Biochemist: A tryptophan on one of the target's helices stands out in this site, which is otherwise made largely of loops. The protein is oxepin-CoA hydrolase / 3-oxo-5,6-dehydrosuberyl-CoA semialdehyde dehydrogenase from Bacteroidota, possibly just one domain of it.

The target sequence is: MNHLSDKENRGSLVAKESRNTLLKLFLSLNPENKALWGKMNPQQMVEHLIEQVQYTNGTKEPFCEVSEEEAMRAKLANIYSDREIPKNVILGELPGQLRYPDLQTAIDQLMTELDTFDQYFKTPGTTAIHGGFGAMNEAEWLIWHSKHFRHHLKQFGLMPFTS

The starting design, an 87-residue minibinder, is: MTEEEEVLFWLEEVEKVLEAYKDKTPDELIEALEKLKKKVEKFFKESGNLNIFFVILIIYKLQRVARENKGMPMRKLVEKLERMVIN

Structure prediction before any mutation:
């Protein structure tokens, strides 16, 4: 089954056209909100997302951890499907030391990183490496970032779970 | 067990290896993680749980970071690696 025709809908959460809606979701966080799972506070979660976007916008150099064959299979399973990241699973490093003075500043930086992502992908043929899926183009990254952002928004009760 | 519970089980096994090796060498930890990865890979093939891939990916990353940081004091290395296994 070819899932390419559905990529735009699966990538819509972080797409440029949805940025104001995404910003409003993050702005509804209070610094003291508790995660429904995991150990992150809200600012740690936002800074984790900043770092993950930075691997896709030219700021940091990515590295694929698995073989090309494993990466291709994983991409098919996770990008070209409606599968979501499971509850209680967070794929990334818990920040050790916060880089920004407060939650609002971190949220503003996250939105800037997404703008940099858009600029980075303006050149046709541009890809960035995912640690488990290998080289991905803009449409594929919009899908993964949308799944990843949705996972963390659910972590803080800002989006409903699908049952 | 649900697919989520299976992922959490294996992530807990990773955490146990990290804790058990906090007073060992980086090479010993890398080998222990290799043995665990082989068990996870077997489970991945037999269970059909596609989310187990992410546990395998984490183990690869832990081994690489351990390899890249062999000069770091072991307690600091394990603390760094534990932050990479987010629950």

What kind of evidence do we have?

Structural biologist: Every structure and outcome is computed, and none of these binders has been made or assayed. Each trial makes one replacement in the incumbent, the best design so far, and is compared with it.

Biochemist: The first trial is F to N at position 54, in the binder's third helix. What does the phenylalanine touch?

Structural biologist: It nestles among the target's N78, L91, F133 and that tryptophan, W144. The variant scores far below the incumbent, and the prediction cannot settle on a placement for it. A small polar amide is probably a poor substitute for a ring in such a greasy pocket.

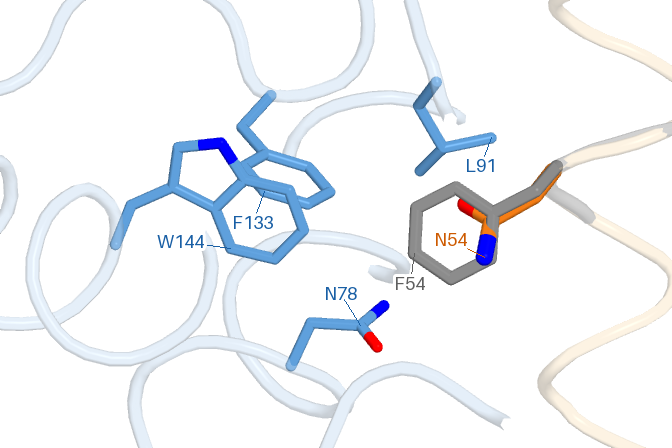
F to N at position 54, overlaid on the earlier design's pose, with the old side chain gray, the new one orange and the target's N78, L91, F133 and W144 blue. Throughout, dashed lines are the polar contacts of just the one model drawn; a bond that most other predictions lack is treated as absent in the text.

Biochemist: What about N to M at position 51, in the same helix?

Structural biologist: The asparagine hydrogen-bonds to the target's R83 and rests against its P86. Methionine scores below the incumbent. It keeps the proline contact but loses the hydrogen bond, and a new salt bridge from binder E3 to that arginine apparently does not compensate.

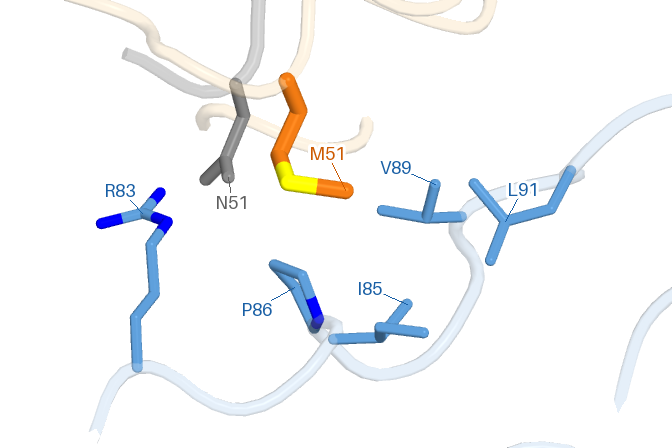
N to M at position 51, with target R83, P86, V89 and L91.

Biochemist: And E to D at position 4, in the first helix?

Structural biologist: The glutamate lies against target K87 and hydrogen-bonds to N88. This replacement scores above the incumbent and is carried forward. Aspartate only grazes the target's P86 and K87, but binder E3 gains a salt bridge to target R83, and binder F54 reaches P86. Binder L57 and I86 lose touch with target G131 and L94, respectively. The shorter acid may let the binder settle more favorably overall.

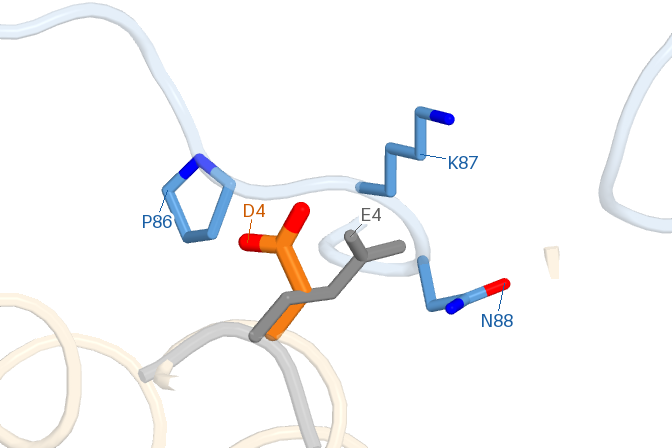
E to D at position 4, with target P86, K87 and N88.

Biochemist: How does R to H at position 64 fare?

Structural biologist: This third-helix arginine leans on target F63 and E65, forming a salt bridge with the glutamate. With histidine, the design scores below the incumbent. Only the F63 contact survives at this position, presumably because histidine is too short and too seldom charged to pair with E65.

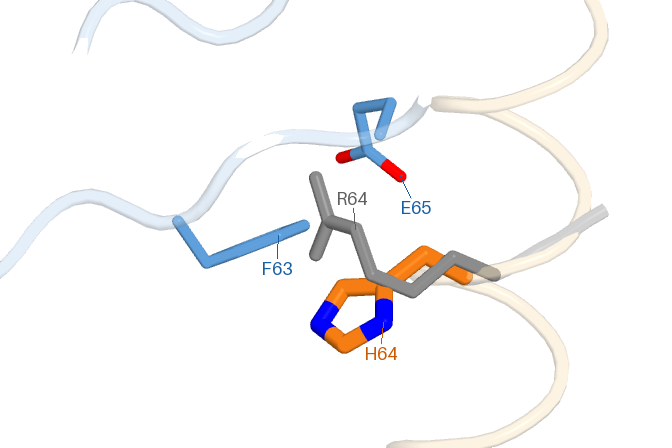
R to H at position 64, with target F63 and E65.

Biochemist: Then R to W at position 64?

Structural biologist: Starting from the same arginine contacts, tryptophan scores far below the incumbent. It too keeps F63 and loses E65, and the backbone hydrogen bond between binder N87 and target K39 also goes. Together, the two variants suggest that a ring beside F63 cannot stand in for a long, positive side chain.

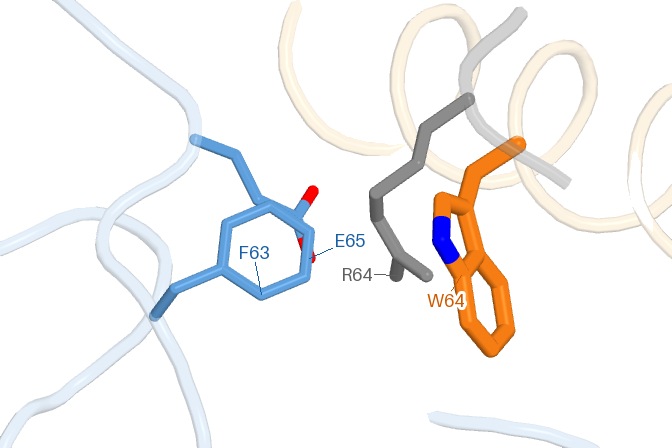
R to W at position 64, with target F63 and E65.

Biochemist: What happens with D to L at position 4?

Structural biologist: The incumbent's aspartate just brushes target P86 and K87. Leucine scores far below it, despite settling against K87. Contacts alone do not explain the drop. Since both acids do better, a negative or at least polar group may suit the surroundings of that lysine.

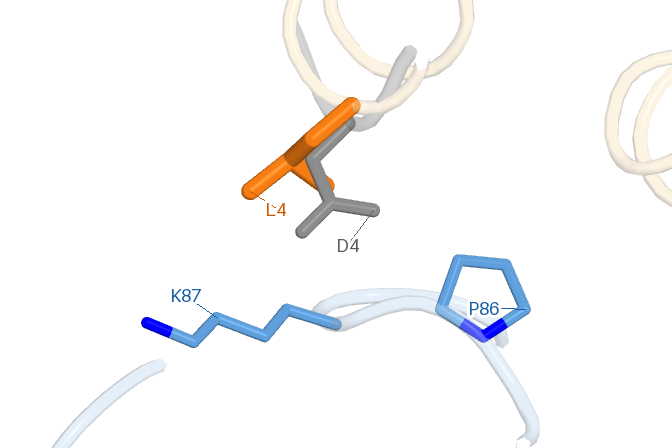
D to L at position 4, with target P86 and K87.

Biochemist: Take N to T at position 87, the binder's C-terminal residue.

Structural biologist: The asparagine shares a backbone hydrogen bond with target K39, hydrogen-bonds to the backbone of N88, and touches N88, V89 and I90. The two designs score about level, so the incumbent stays. Threonine retains the K39 bond and a contact with N88, which suggests the other interactions add little here.

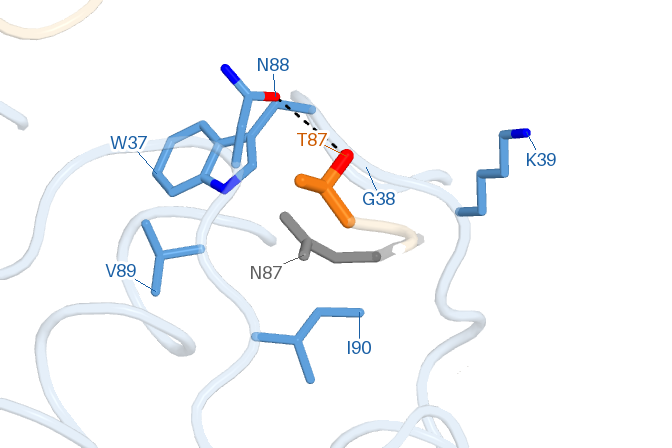
N to T at position 87, with target K39, N88, V89 and I90.

Biochemist: What does V to W at position 7 do?

Structural biologist: In the incumbent, this first-helix valine sits against target P86. The tryptophan variant scores far below. Its new side chain hydrogen-bonds to the backbone of target N88 and meets V89, and binder L11, L50 and Y60 also gain contacts. However, binder F54 loses P86, and binder N87 loses its packing against N88. The bulky ring may push the interface into a poorer fit.

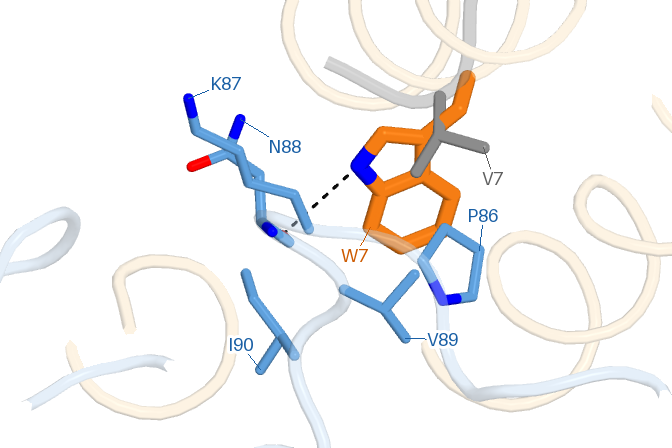
V to W at position 7, with the target loop from P86 to I90.

Biochemist: And I to E at position 86, in the binder's tail?

Structural biologist: The isoleucine rests on target K39. Glutamate scores neither above nor below the incumbent to speak of, and is not kept. It merely skims the target's K39, I90 and L94, with no salt bridge to the lysine, so the position seems peripheral.

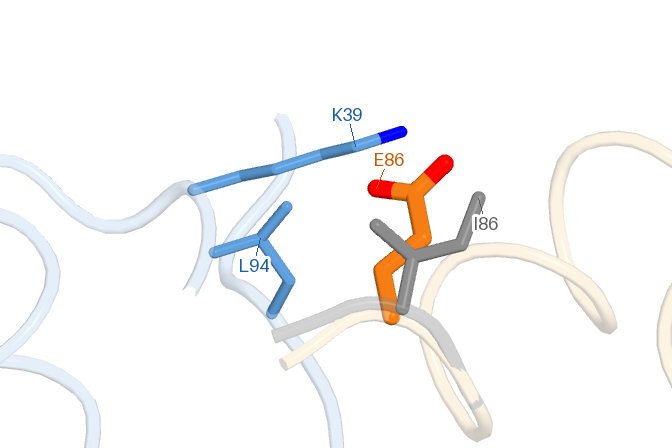
I to E at position 86, with target K39 and L94.

Biochemist: How about K to M at position 61, in the third helix?

Structural biologist: The lysine lies along target E65 without forming a salt bridge. Methionine scores above it, and this design becomes the incumbent. The E65 contact remains, while binder L11 gains target V89 and binder E15 pairs with target K39. Binder N87 now bonds to the K39 backbone through its side chain instead of its main chain, and the tail sheds some packing. Perhaps an uncharged chain fits better here, near target L91, though the rearrangements could also contribute.

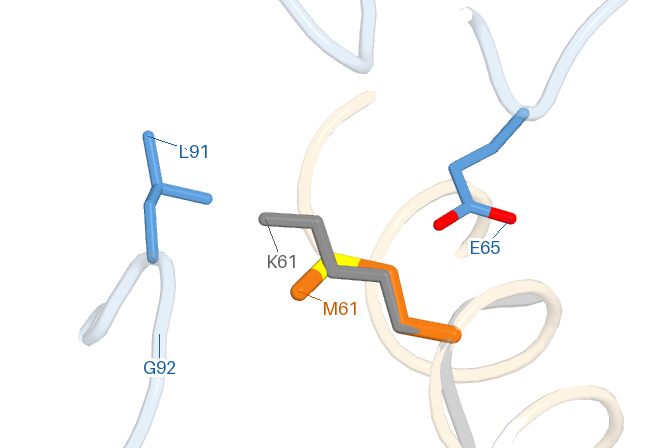
K to M at position 61, with target E65, L91 and G92.

Biochemist: What comes of L to F at position 11?

Structural biologist: This first-helix leucine contacts target N88 and V89. The replacement scores below the incumbent. Phenylalanine keeps both contacts and adds I90, but the salt bridges from binder E3 and E15 disappear, as does the contact of binder F54 with target P86. The ring may shift the helix at a cost that its new contacts cannot repay.

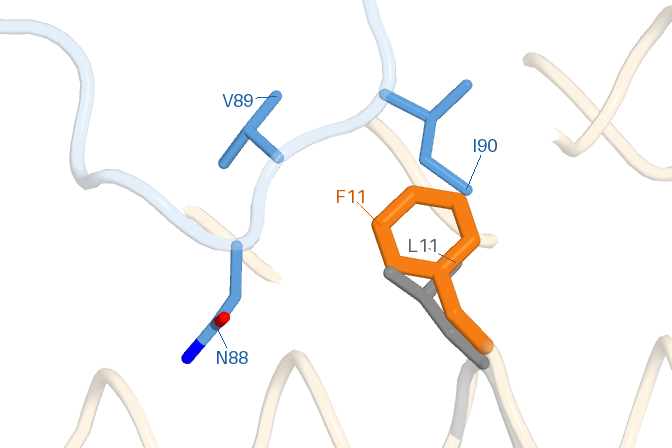
L to F at position 11, with target N88, V89 and I90.

Biochemist: And N to D at position 87?

Structural biologist: The binder's terminal asparagine now hydrogen-bonds to target Q155, N88 and the K39 backbone, and touches M40 and I90. Aspartate scores above the incumbent and takes its place. It preserves those hydrogen bonds and the I90 contact, trading M40 for L94. Binder I58 also reaches target L91, although binder L11 loses V89. A carboxylate may be a better acceptor among these polar groups, with the positive K39 nearby.

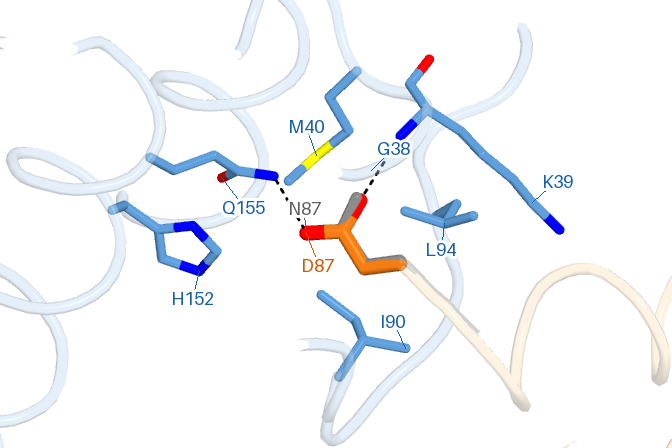
N to D at position 87, with target K39, M40, I90, L94, H152 and Q155.

Biochemist: What about Y to A at position 60?

Structural biologist: That third-helix tyrosine covers target V66. Even without the ring, the design scores about level with the incumbent, which stays. Alanine makes only a faint contact with target E65, so the tyrosine's packing appears dispensable.

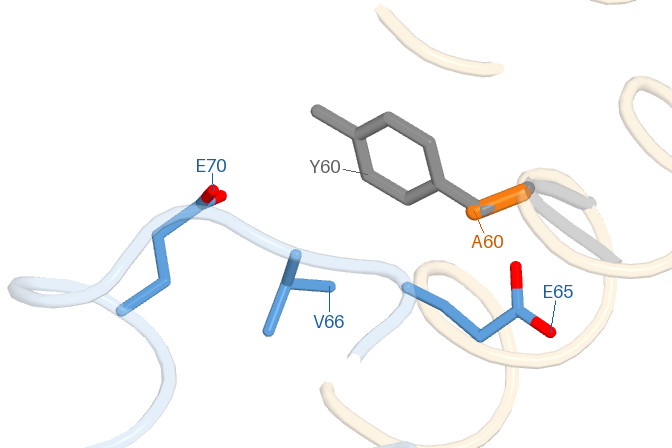
Y to A at position 60, with target E65, V66 and E70.

Biochemist: How does L to I at position 11 compare?

Structural biologist: The leucine now rests against target N88. Its isomer scores below the incumbent. Isoleucine hardly reaches N88, and binder I58, R83 and D87 lose packing against target L91, E93 and I90, respectively. Given the phenylalanine result too, this spot seems sensitive to shape as well as hydrophobicity.

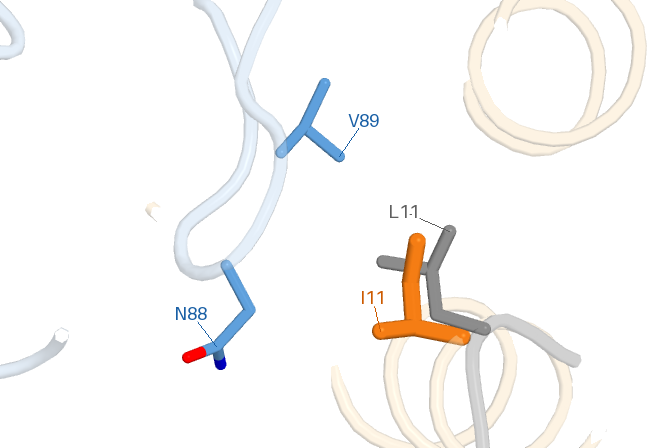
L to I at position 11, with target N88 and V89.

Biochemist: And I to T at position 86?

Structural biologist: Here the isoleucine only lightly contacts target K39, N88, I90 and L94. Threonine scores about the same and is not adopted. It does hydrogen-bond to K39, but at an interface edge such a bond may be worth little more than one to water.

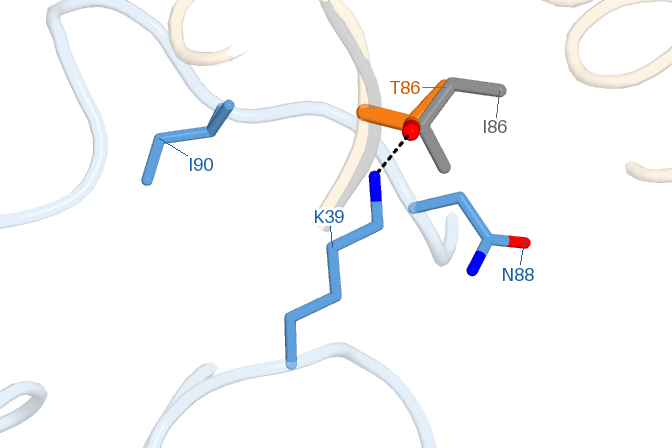
I to T at position 86, with target K39, N88 and I90.

Biochemist: Consider F to Y at position 53, in the third helix.

Structural biologist: The phenylalanine lies against target V66, A74, G132 and F133. Tyrosine scores on a par with it, leaving the incumbent in place. The ring keeps A74, G132 and F133, loses V66 and gains a hydrogen bond to the G132 backbone. The exchange appears roughly even.

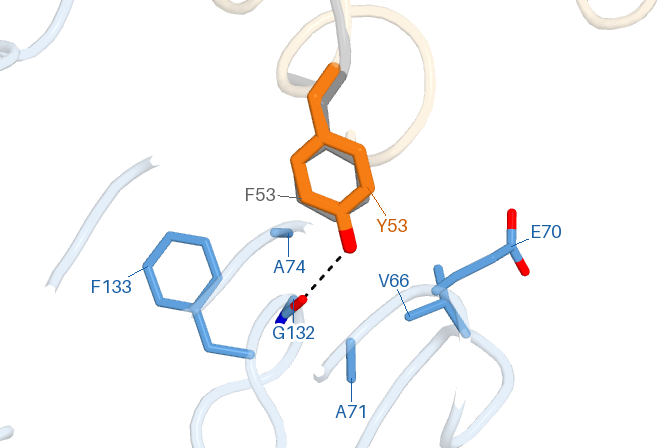
F to Y at position 53, with target V66, A74, G132 and F133.

Biochemist: What does E to Q at position 15 change?

Structural biologist: This first-helix glutamate forms a salt bridge with target K39. The score is essentially unchanged, and the incumbent holds. Glutamine scarcely meets the lysine, so that ion pair probably contributes little to predicted binding.

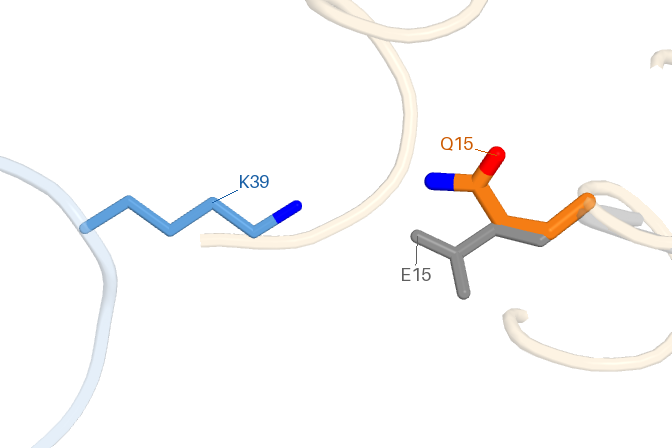
E to Q at position 15, with target K39.

Biochemist: And L to M at position 50?

Structural biologist: This third-helix leucine leans on target R83. Methionine scores level with the incumbent and is not carried forward. It makes the same contact, suggesting that either nonpolar chain serves.

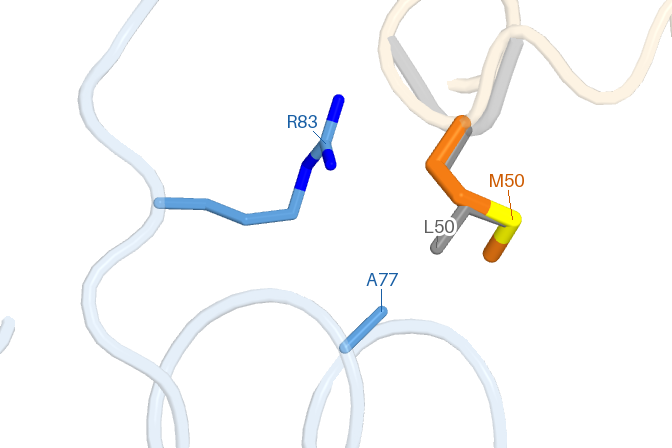
L to M at position 50, with target A77 and R83.

Biochemist: Which design is best overall?

Structural biologist: The one combining E to D at position 4, K to M at position 61 and N to D at position 87. It scores far above the starting design, with a confidently predicted interface.

Its sequence is: MTEDEEVLFWLEEVEKVLEAYKDKTPDELIEALEKLKKKVEKFFKESGNLNIFFVILIIYMLQRVARENKGMPMRKLVEKLERMVID

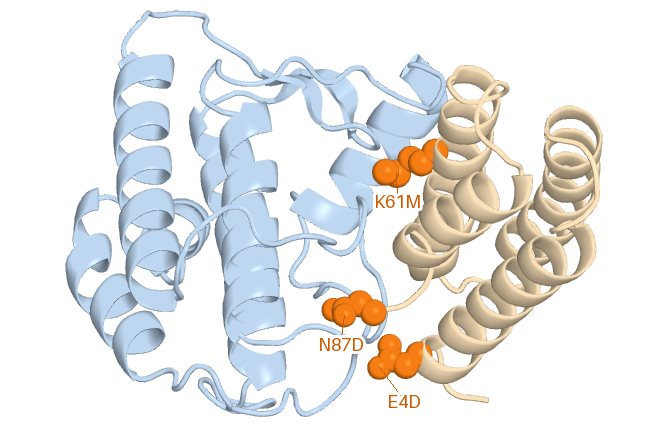
The final complex, with the target pale blue, the binder pale orange and the side chains that differ from the start as orange spheres.

Biochemist: So what does this target want from a binder?

Structural biologist: The predictions favor an interface built on the third helix. Binder F54 supplies a ring for the pocket around target L91, F133 and W144, with phenylalanine or tyrosine beside it at position 53. Binder N51 provides a hydrogen bond to target R83, and binder R64 a salt bridge to target E65. Methionine is preferred over lysine at position 61, where it joins binder L57 and I58 against target L91 in the final model.

Elsewhere on the binder, the predictions favor aspartate at position 4, near target K87, and at position 87, among the target's K39, N88 and Q155. Leucine suits position 11, while positions 15, 50, 60 and 86 tolerate the replacements tried.

They argue against a small polar residue at binder position 54, rings at 64, nonpolar chains at 4 or 51, and extra bulk at 7 or 11. A new contact is often no gain if it unsettles the ones already there.